# Reading the interface of a minibinder against indole-3-glycerol-phosphate synthase

The starting design was an 88-residue helical minibinder that laid its fourth helix across two helices and the neighbouring loops of an Actinomycetota indole-3-glycerol-phosphate synthase. All structures here were computed models of the pair, and the binding outcomes were predicted from them rather than measured.

Target sequence: MTGQRRLSQAISEGDGISLIAPAVDANAASAAERGGAEGVVVQANLPGVRDATGLPILWRLDAQPAEALGAGADALLLPAAALEEDAEHVERRWREAHDIGLECVVEVRDADELELALERLDPEIFLLAPEEASDADDPLESVLDLLPDIPAGKLAIADVEVTTPDEIAELERAGVDAVIVASHNLAGLVRAAPPEV

Starting binder: ISREEGRRRLRALLSEAGELSEEAAKELIESTLDAAQEPKSPEEEDRALAELRRRLRAAISDEELFEELAKRLQRMFKLLVRVFIKAQ

The predicted pose of the binder on its target:
């Protein structure tokens, strides 16, 4: 029925940062919803996930927009890195997704990719996935380094390994709209916050 | 990120404000850098940011431009606080 939230609505309408959980199957998607996640991300076309959860589903995989929408995705990820190889292909998928009402999330890994994504696509939703964080002694800094260059009206999803409530609070205070957290950490990071009492 | 790099990034951000005088921009930049270099509790950070926002509000009359710059200034401040504390 009506009332299923778009990804942008789910992560922008709360008082705080939204948690997004990866799911490897339908059971994981259902568990993420029960555990308090406000979105699910998948890396393949997984049977039954759409039926297992009412949460927004982000497809983090290379897919045609019509295929993603038909399978129940609420958003499709487009890597900014792909703009360097074949900008026309990425721009076509961007346009096609918007024509059918599918939201896009543009993944950026550094400042150069952020600049390119703004120039070529001007996305409304970014996923910040700094690649150098795998070698970094401070992965939160890598995400925070990108934020000042995102225009104020746009949404930012952080893809960085965080495991503690203090790290979540720091991302929230910096203005991050959502963070992808490992499913096994979800319970410890969800607060029984009374935003809507 | 050094203080000089922080100054350069703050100047780039504030250069979007045609209403903001060169003197006001310089003062806001140095105040932001000074505030970020002092150790602070989270509550003290919020108070420092609120003061920086008040200064920006006073210098910019365009509501839409103010909200844009204020949000990006907040993001820059949080980055600088984290980076400068690490350097100590």
């Amino acid at each position: 029925m009506t009332g299923q939230r778009r990804l942008s609505q789910a992560i922008s309408e709360g008082d705080g940062i939204s948690l997004i959980a990866p799911a490897v199957d339908a059971n994981a998607a259902s568990a993420a919803e029960r555990g308090g996640a406000e979105g699910v991300v998948v890396q393949a076309n997984l049977p039954g996930v759409r039926d297992a959860t009412g949460l927004p589903i982000l497809w983090r995989l290379d897919a045609q927009p019509a295929e993603a929408l038909g399978a129940g995705a609420d958003a499709l990820l487009l890597p900014a890195a792909a703009l360097e190889e074949d900008a026309e292909h990425v721009e076509r998928r961007w346009r096609e997704a918007h024509d059918i009402g599918l939201e896009c999330v543009v993944e950026v890994r550094d400042a150069d990719e952020l600049e390119l994504a703004l120039e070529r696509l001007d996305p409304e939703i970014f996923l910040l996935a700094p690649e150098e964080a795998s070698d970094a002694d401070d992965p939160l800094e890598s995400v925070l380094d990108l934020l000042p260059d995102i225009p104020a009206g746009k949404l930012a999803i952080a893809d960085v390994e965080v495991t503690t409530p203090d790290e979540i609070a720091e991302l929230e205070r910096a203005g991050v709209d959502a963070v992808i957290v490992a499913s096994h950490n979800l319970a410890g990071l969800v607060r029984a916050a009374p935003p809507e009492v | 990120i050094s203080r000089e790099e922080g100054r350069r990034r703050l100047r780039a951000l504030l250069s979007e404000a045609g209403e903001l005088s060169e003197e006001a921009a310089k003062e806001l930049i140095e105040s932001t850098l000074d505030a970020a270099q002092e150790p602070k509790s989270p509550e003290e950070e919020d108070r420092a940011l609120a003061e920086l926002r008040r200064r920006l509000r006073a210098a910019i009359s365009d509501e839409e431009l103010f909200e844009e710059l204020a949000k990006r200034l907040q993001r820059m401040f949080k980055l600088l606080v984290r980076v400068f504390i690490k350097a100590q």

Below, residues numbered up to 88 belong to the binder and higher numbers to the target. Binder positions 68 to 76 lay mostly along the target's Leu147 to Ala152 stretch, while Arg82 and Lys86 faced an acidic patch formed by Asp138, Glu141 and Glu170. Arg9 reached from helix 1 to Asp145, and Asp46 from helix 3 to Arg173. Each round began from the incumbent, the best design so far.

## Round 1: Arg82Tyr and Ile85Arg

Arg82Tyr with Ile85Arg was predicted to improve binding greatly. Arg82 had formed salt bridges with target Asp138 and Glu170. The tyrosine hydrogen-bonded to Asp138 and lay against Leu140, Glu141 and Leu144, while Arg85 took over Glu170 from a position where isoleucine had made no lasting contact. Binder Glu45 also paired with Arg173.

The two replacements probably divided the work, with a ring covering the leucines and a charge meeting the acid. Both were carried forward.

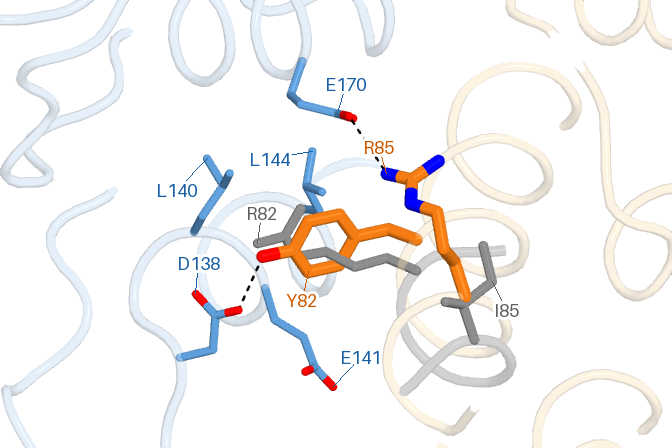
Arg82Tyr and Ile85Arg near Asp138, Leu140, Glu141, Leu144 and Glu170, with old side chains gray, new ones orange and target residues blue. Only one of the repeated predictions is pictured each time, with dashes for its possible hydrogen bonds; only those that persist from model to model count as bonds in the text.

## Round 2: Glu68Asp and Lys71Glu

Glu68Asp and Lys71Glu left predicted affinity about unchanged. The shorter Asp68 kept the hydrogen bond to the target's Ala152 backbone but no longer touched Pro151. Glu71 stayed against Ala152 and added a bond to the Gly153 backbone. These small exchanges may have cancelled out, and the incumbent stayed.

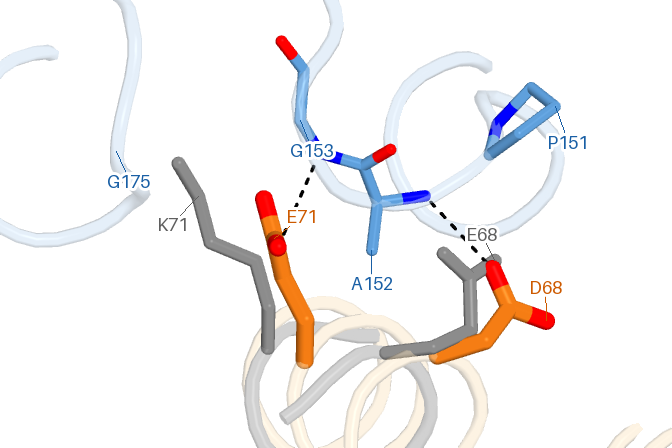
Glu68Asp and Lys71Glu beside target Pro151, Ala152 and Gly153.

## Round 3: Ile1Pro and Lys71His

With Ile1Pro and Lys71His, the modelled interaction got stronger. Position 1 only grazed target Glu141 before and after. His71 kept the lysine's contact with Ala152 and added a hydrogen bond to the Ile150 backbone, a partner that binder Arg75 gave up. Nearby, Arg72 gained a salt bridge with Asp149.

Histidine looked the likelier contributor, although it was not tested alone. Both replacements entered the incumbent.

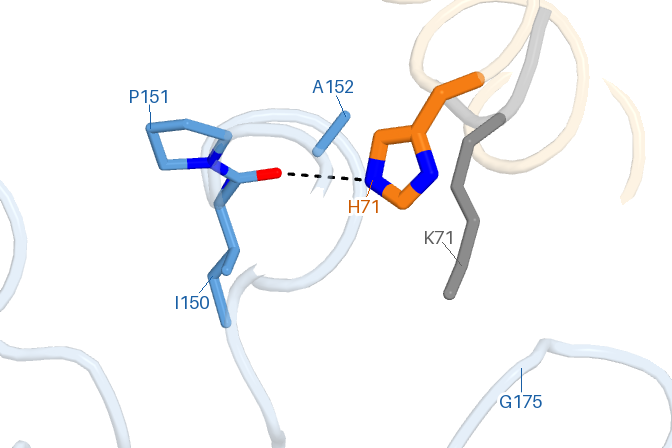
Lys71His beside target Ile150, Pro151 and Ala152.

## Round 4: Arg75Trp and Tyr82Arg

The pair Arg75Trp and Tyr82Arg was far inferior by the score and was dropped. In the incumbent, Arg75 had hydrogen-bonded to the backbone of target Leu147 and Gly175, and Tyr82 had covered Leu140 and Leu144. The variant could not be placed reliably on the target, so there were no new contacts to compare.

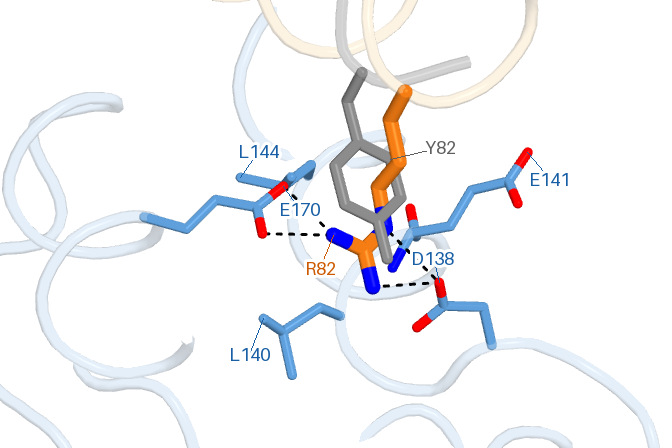
Tyr82Arg with target Asp138, Leu140, Leu144 and Glu170.

## Round 5: Arg9Ala and Glu68Val

Arg9Ala plus Glu68Val was expected to reduce affinity. Arg9 had formed salt bridges with target Asp145 and Asp149, while Glu68 had touched Pro151 and bonded to the Ala152 backbone. Neither nonpolar substitute held a contact, which plausibly explained the decline. Neither was kept.

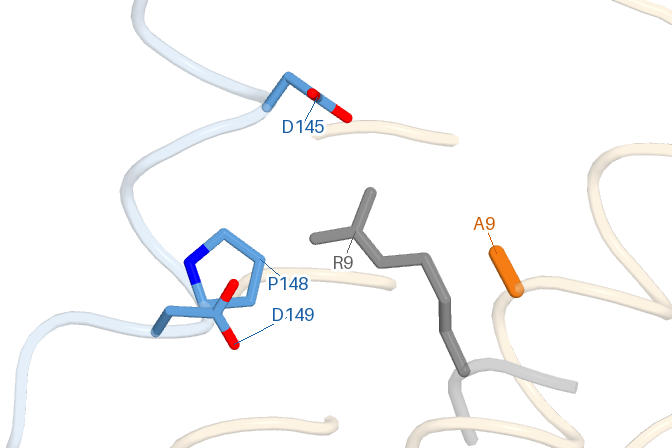
Arg9Ala opposite target Asp145, Pro148 and Asp149.

## Round 6: Glu68Ser and Leu79Tyr

Combining Glu68Ser with Leu79Tyr made little difference to predicted binding. Ser68 let go of the target loop, and Tyr79 rested on Leu144 and Asp145 as leucine had. Binder Arg9 lost its bridge to Asp149. The result suggested that position 79 had room for a ring and that the Glu68 contacts were dispensable. The incumbent was retained.

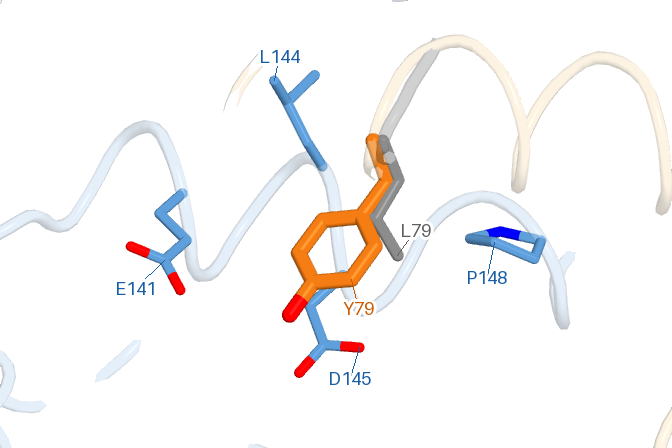
Leu79Tyr near target Leu144 and Asp145.

## Round 7: Tyr82Asn

On its own, Tyr82Asn was predicted to destabilize the complex severely, and it was discarded. No trustworthy bound arrangement emerged. Asparagine can hydrogen-bond, but it probably lacked the reach and broad surface that let tyrosine engage target Asp138 while covering Leu140 and Leu144.

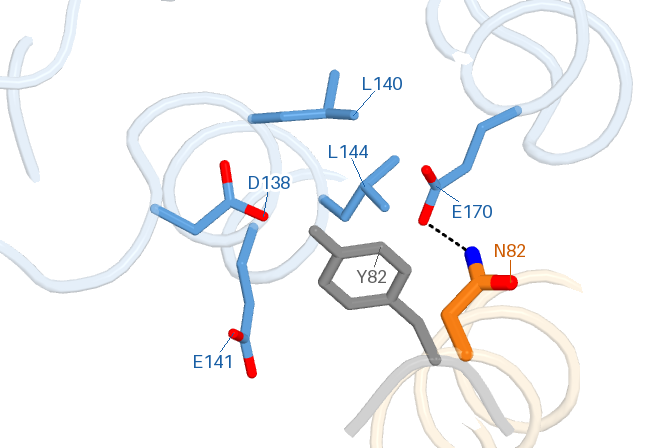
Tyr82Asn with target Asp138, Leu140, Glu141 and Leu144.

## Round 8: Glu68Asp and His71Glu

The modelled interaction got weaker with Glu68Asp and His71Glu. Asp68 still bonded to target Ala152, but Glu71 lacked the histidine's bond to Ile150, and binder Arg72 lost its bridge to Asp149. The same two acids had been neutral in round 2, when lysine was displaced, hinting that histidine was worth more here. His71 and Glu68 stayed.

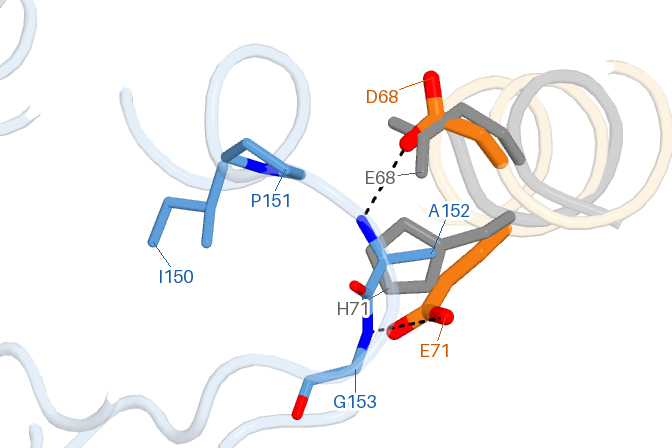
His71Glu and Glu68Asp along target Ile150 to Gly153.

## Round 9: His71Met and Arg85Asp

His71Met together with Arg85Asp was predicted to impair binding. Methionine still touched target Ala152, but its side chain could not donate a hydrogen bond to Ile150. Asp85 lost the salt bridge to Glu170 and brought a negative charge toward an acidic surface. Either loss could have mattered, and the pair was set aside.

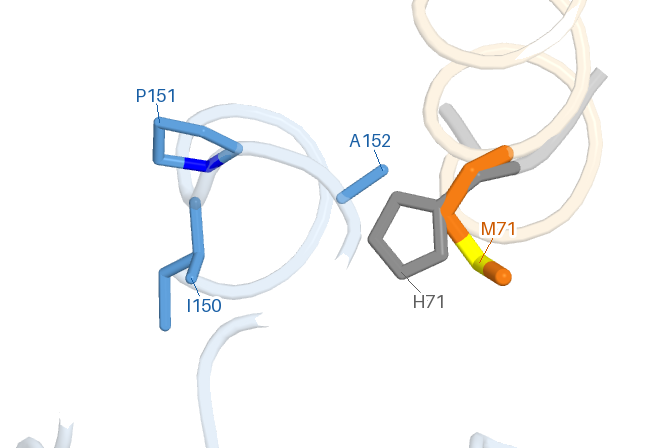
His71Met beside target Ile150, Pro151 and Ala152.

## Round 10: Arg9Leu

Arg9Leu was expected to reduce affinity sharply and was not adopted. Leucine made none of the arginine's bonds to target Asp145 and Asp149, and binder Glu68 also lost its bond to Ala152. This single replacement pointed to a need for a long, positive side chain. The contacts did not clearly explain why the penalty exceeded that of round 5.

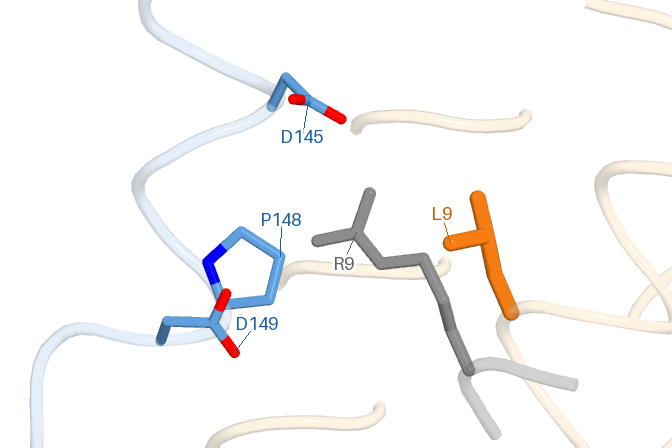
Arg9Leu opposite target Asp145, Pro148 and Asp149.

## Round 11: Arg85His

Arg85His made the modelled interaction much weaker. The salt bridge with target Glu170 vanished and nothing took its place, presumably because histidine is shorter and mostly uncharged at neutral pH. Arg85 remained.

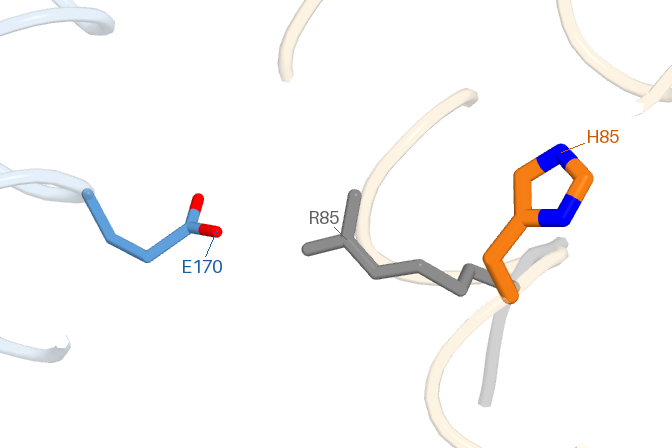
Arg85His near target Glu170.

## Round 12: Lys78Tyr

Lys78Tyr was predicted to stabilize the complex. Lysine had only brushed target Leu144, Arg173 and Ala174, whereas tyrosine settled against the latter two. A neutral ring likely suited this spot by offering more surface and removing a positive charge near Arg173. Although binder Arg72 lost its bridge to Asp149, this variant became the incumbent.

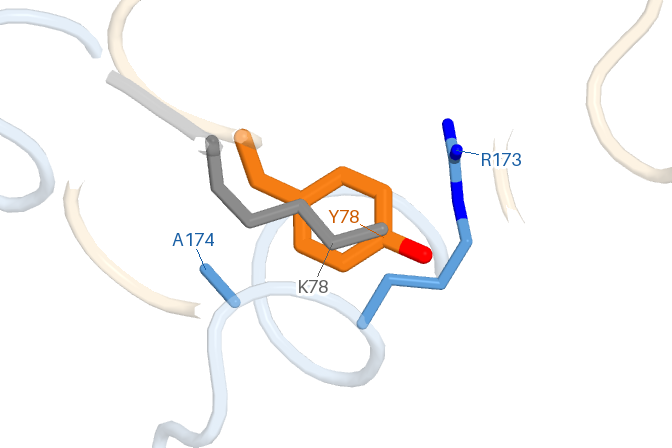
Lys78Tyr beside target Arg173 and Ala174.

## Round 13: Arg75Val and Leu79Lys

Arg75Val with Leu79Lys was predicted to impair binding severely, so neither was kept. Valine still touched target Leu147 and Pro148 but lost the arginine's hydrogen bonds to the Leu147 and Gly175 backbone. Lys79 preserved the leucine's contacts and added a salt bridge to Asp145. Nonpolar contact alone seemed insufficient at position 75, though the lysine may have shared the blame.

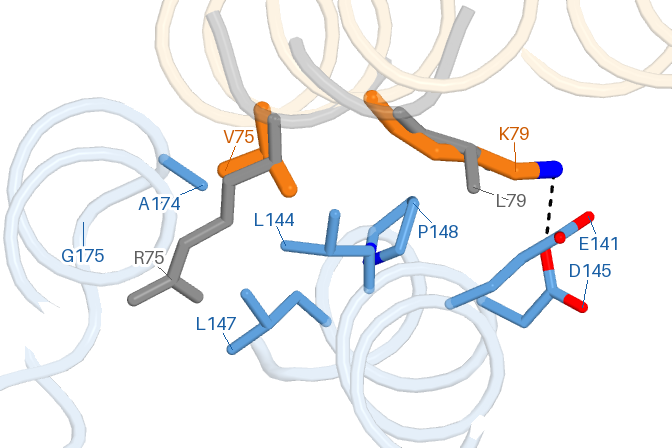
Arg75Val and Leu79Lys with target Asp145, Leu147, Pro148 and Gly175.

## Round 14: Leu79Lys and Arg85Ser

A variant carrying Leu79Lys and Arg85Ser was inferior by the score. Lys79 again paired with target Asp145, while the short serine lost hold of Glu170. The new salt bridge apparently did not make up for the old one, perhaps because binder Arg9 already engaged Asp145. The incumbent stood.

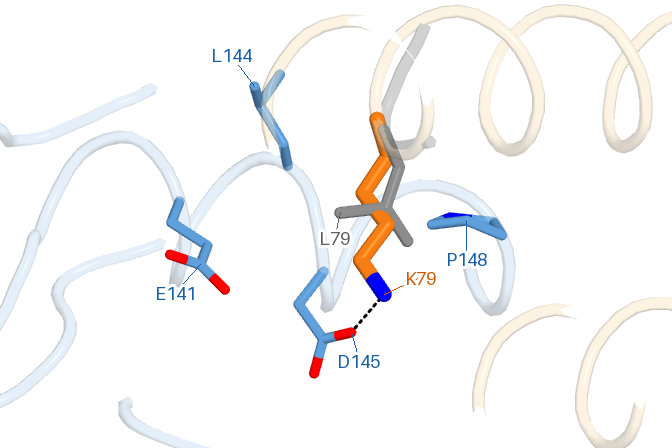
Leu79Lys near target Leu144 and Asp145.

## Round 15: Arg72Met and Arg85Met

Arg72Met and Arg85Met were together expected to reduce affinity and were dropped. Met72 lost the hydrogen bond to the target's Pro148 backbone and merely skimmed the surface, while Met85 found no steady partner. Binder Glu68 also lost its bond to Ala152. Length without arginine's charged, hydrogen-bonding tip appeared inadequate at one or both sites.

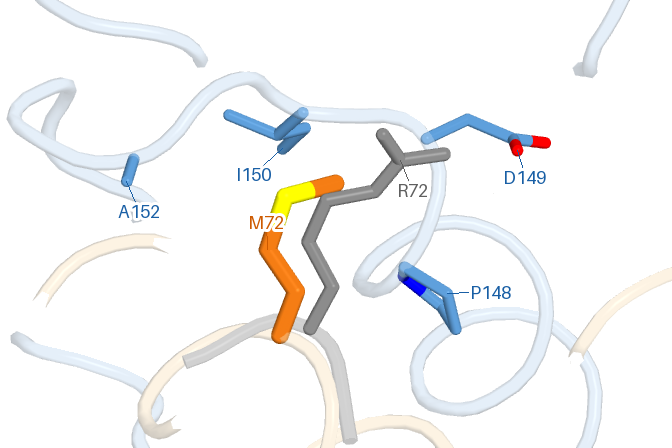
Arg72Met near target Pro148, Asp149 and Ala152.

## Round 16: Asp46Gln and Val83His

After Asp46Gln and Val83His, the modelled interaction was about as strong as before. Gln46 gave up the salt bridge to target Arg173, while His83 kept the valine's contact with Glu141 and added a hydrogen bond to it. Gain and loss may have balanced, or both may have been minor. The incumbent was unchanged.

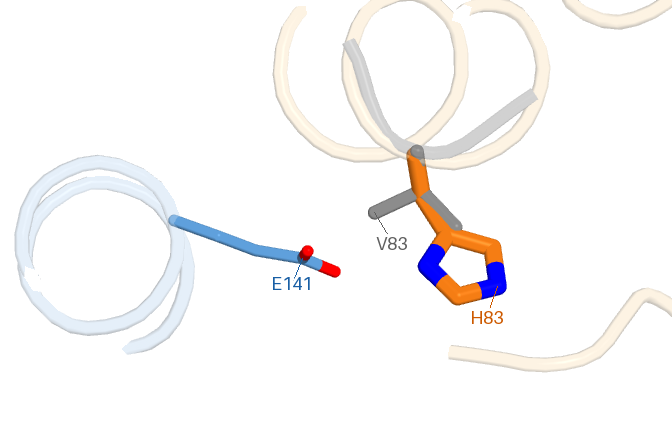
Val83His beside target Glu141.

## Round 17: Arg9Glu and Glu45Arg

The charge reversals Arg9Glu and Glu45Arg were predicted to destabilize the complex. Position 9 lost target Asp145 and Asp149, and position 45 lost Arg173. Each new side chain carried the same charge as its former partners, which probably kept it away. Neither was carried forward.

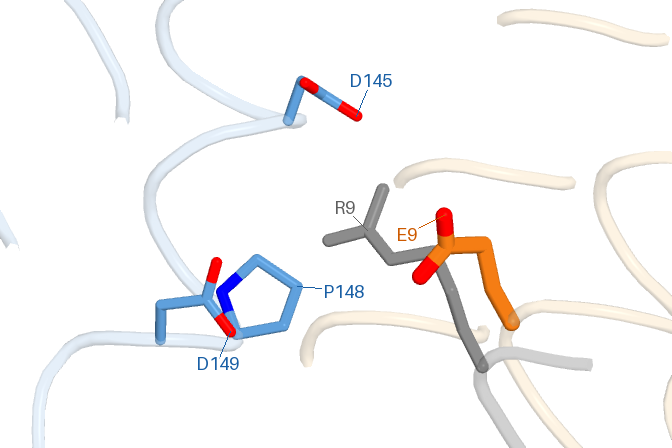
Arg9Glu opposite target Asp145, Pro148 and Asp149.

## What this target wants from a binder

The best design was the round 12 variant, which carried Ile1Pro, Lys71His, Lys78Tyr, Arg82Tyr and Ile85Arg. It was far superior to the start by the score, and its interface was modelled with confidence.

Final binder: PSREEGRRRLRALLSEAGELSEEAAKELIESTLDAAQEPKSPEEEDRALAELRRRLRAAISDEELFEELAHRLQRMFYLLVYVFRKAQ

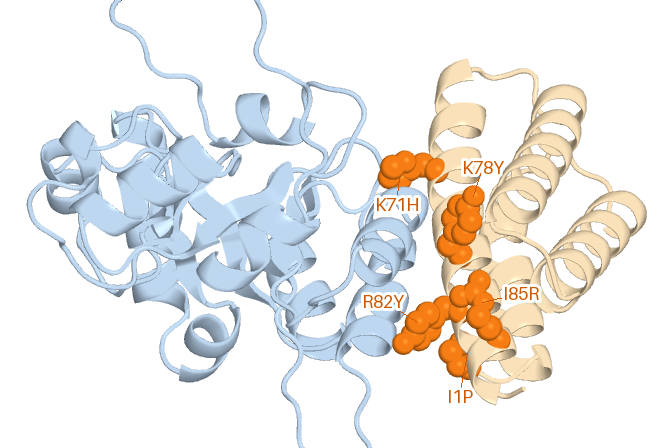
The final complex, with the target pale blue, the binder pale orange and side chains that differ from the start as orange spheres.

The predictions favored long, positive side chains facing the target's acids, especially Arg9 at Asp145 and Asp149, and Arg85 at Glu170. They also favored tyrosine at 82, covering Leu140 and Leu144 while bonding to Asp138, and at 78, against Arg173 and Ala174. Single replacements supported all four choices.

Paired replacements gave less direct support for Arg75, which bonded to the target backbone, and for His71, although its bond to Ile150 was absent from the final model. Positions 46, 68, 79 and 83 appeared more tolerant.

The changes to avoid, by these predictions, were removing the positive charge at 9 or 85, swapping the ring at 82 for a small polar group, and probably giving up the backbone hydrogen bonds at 75.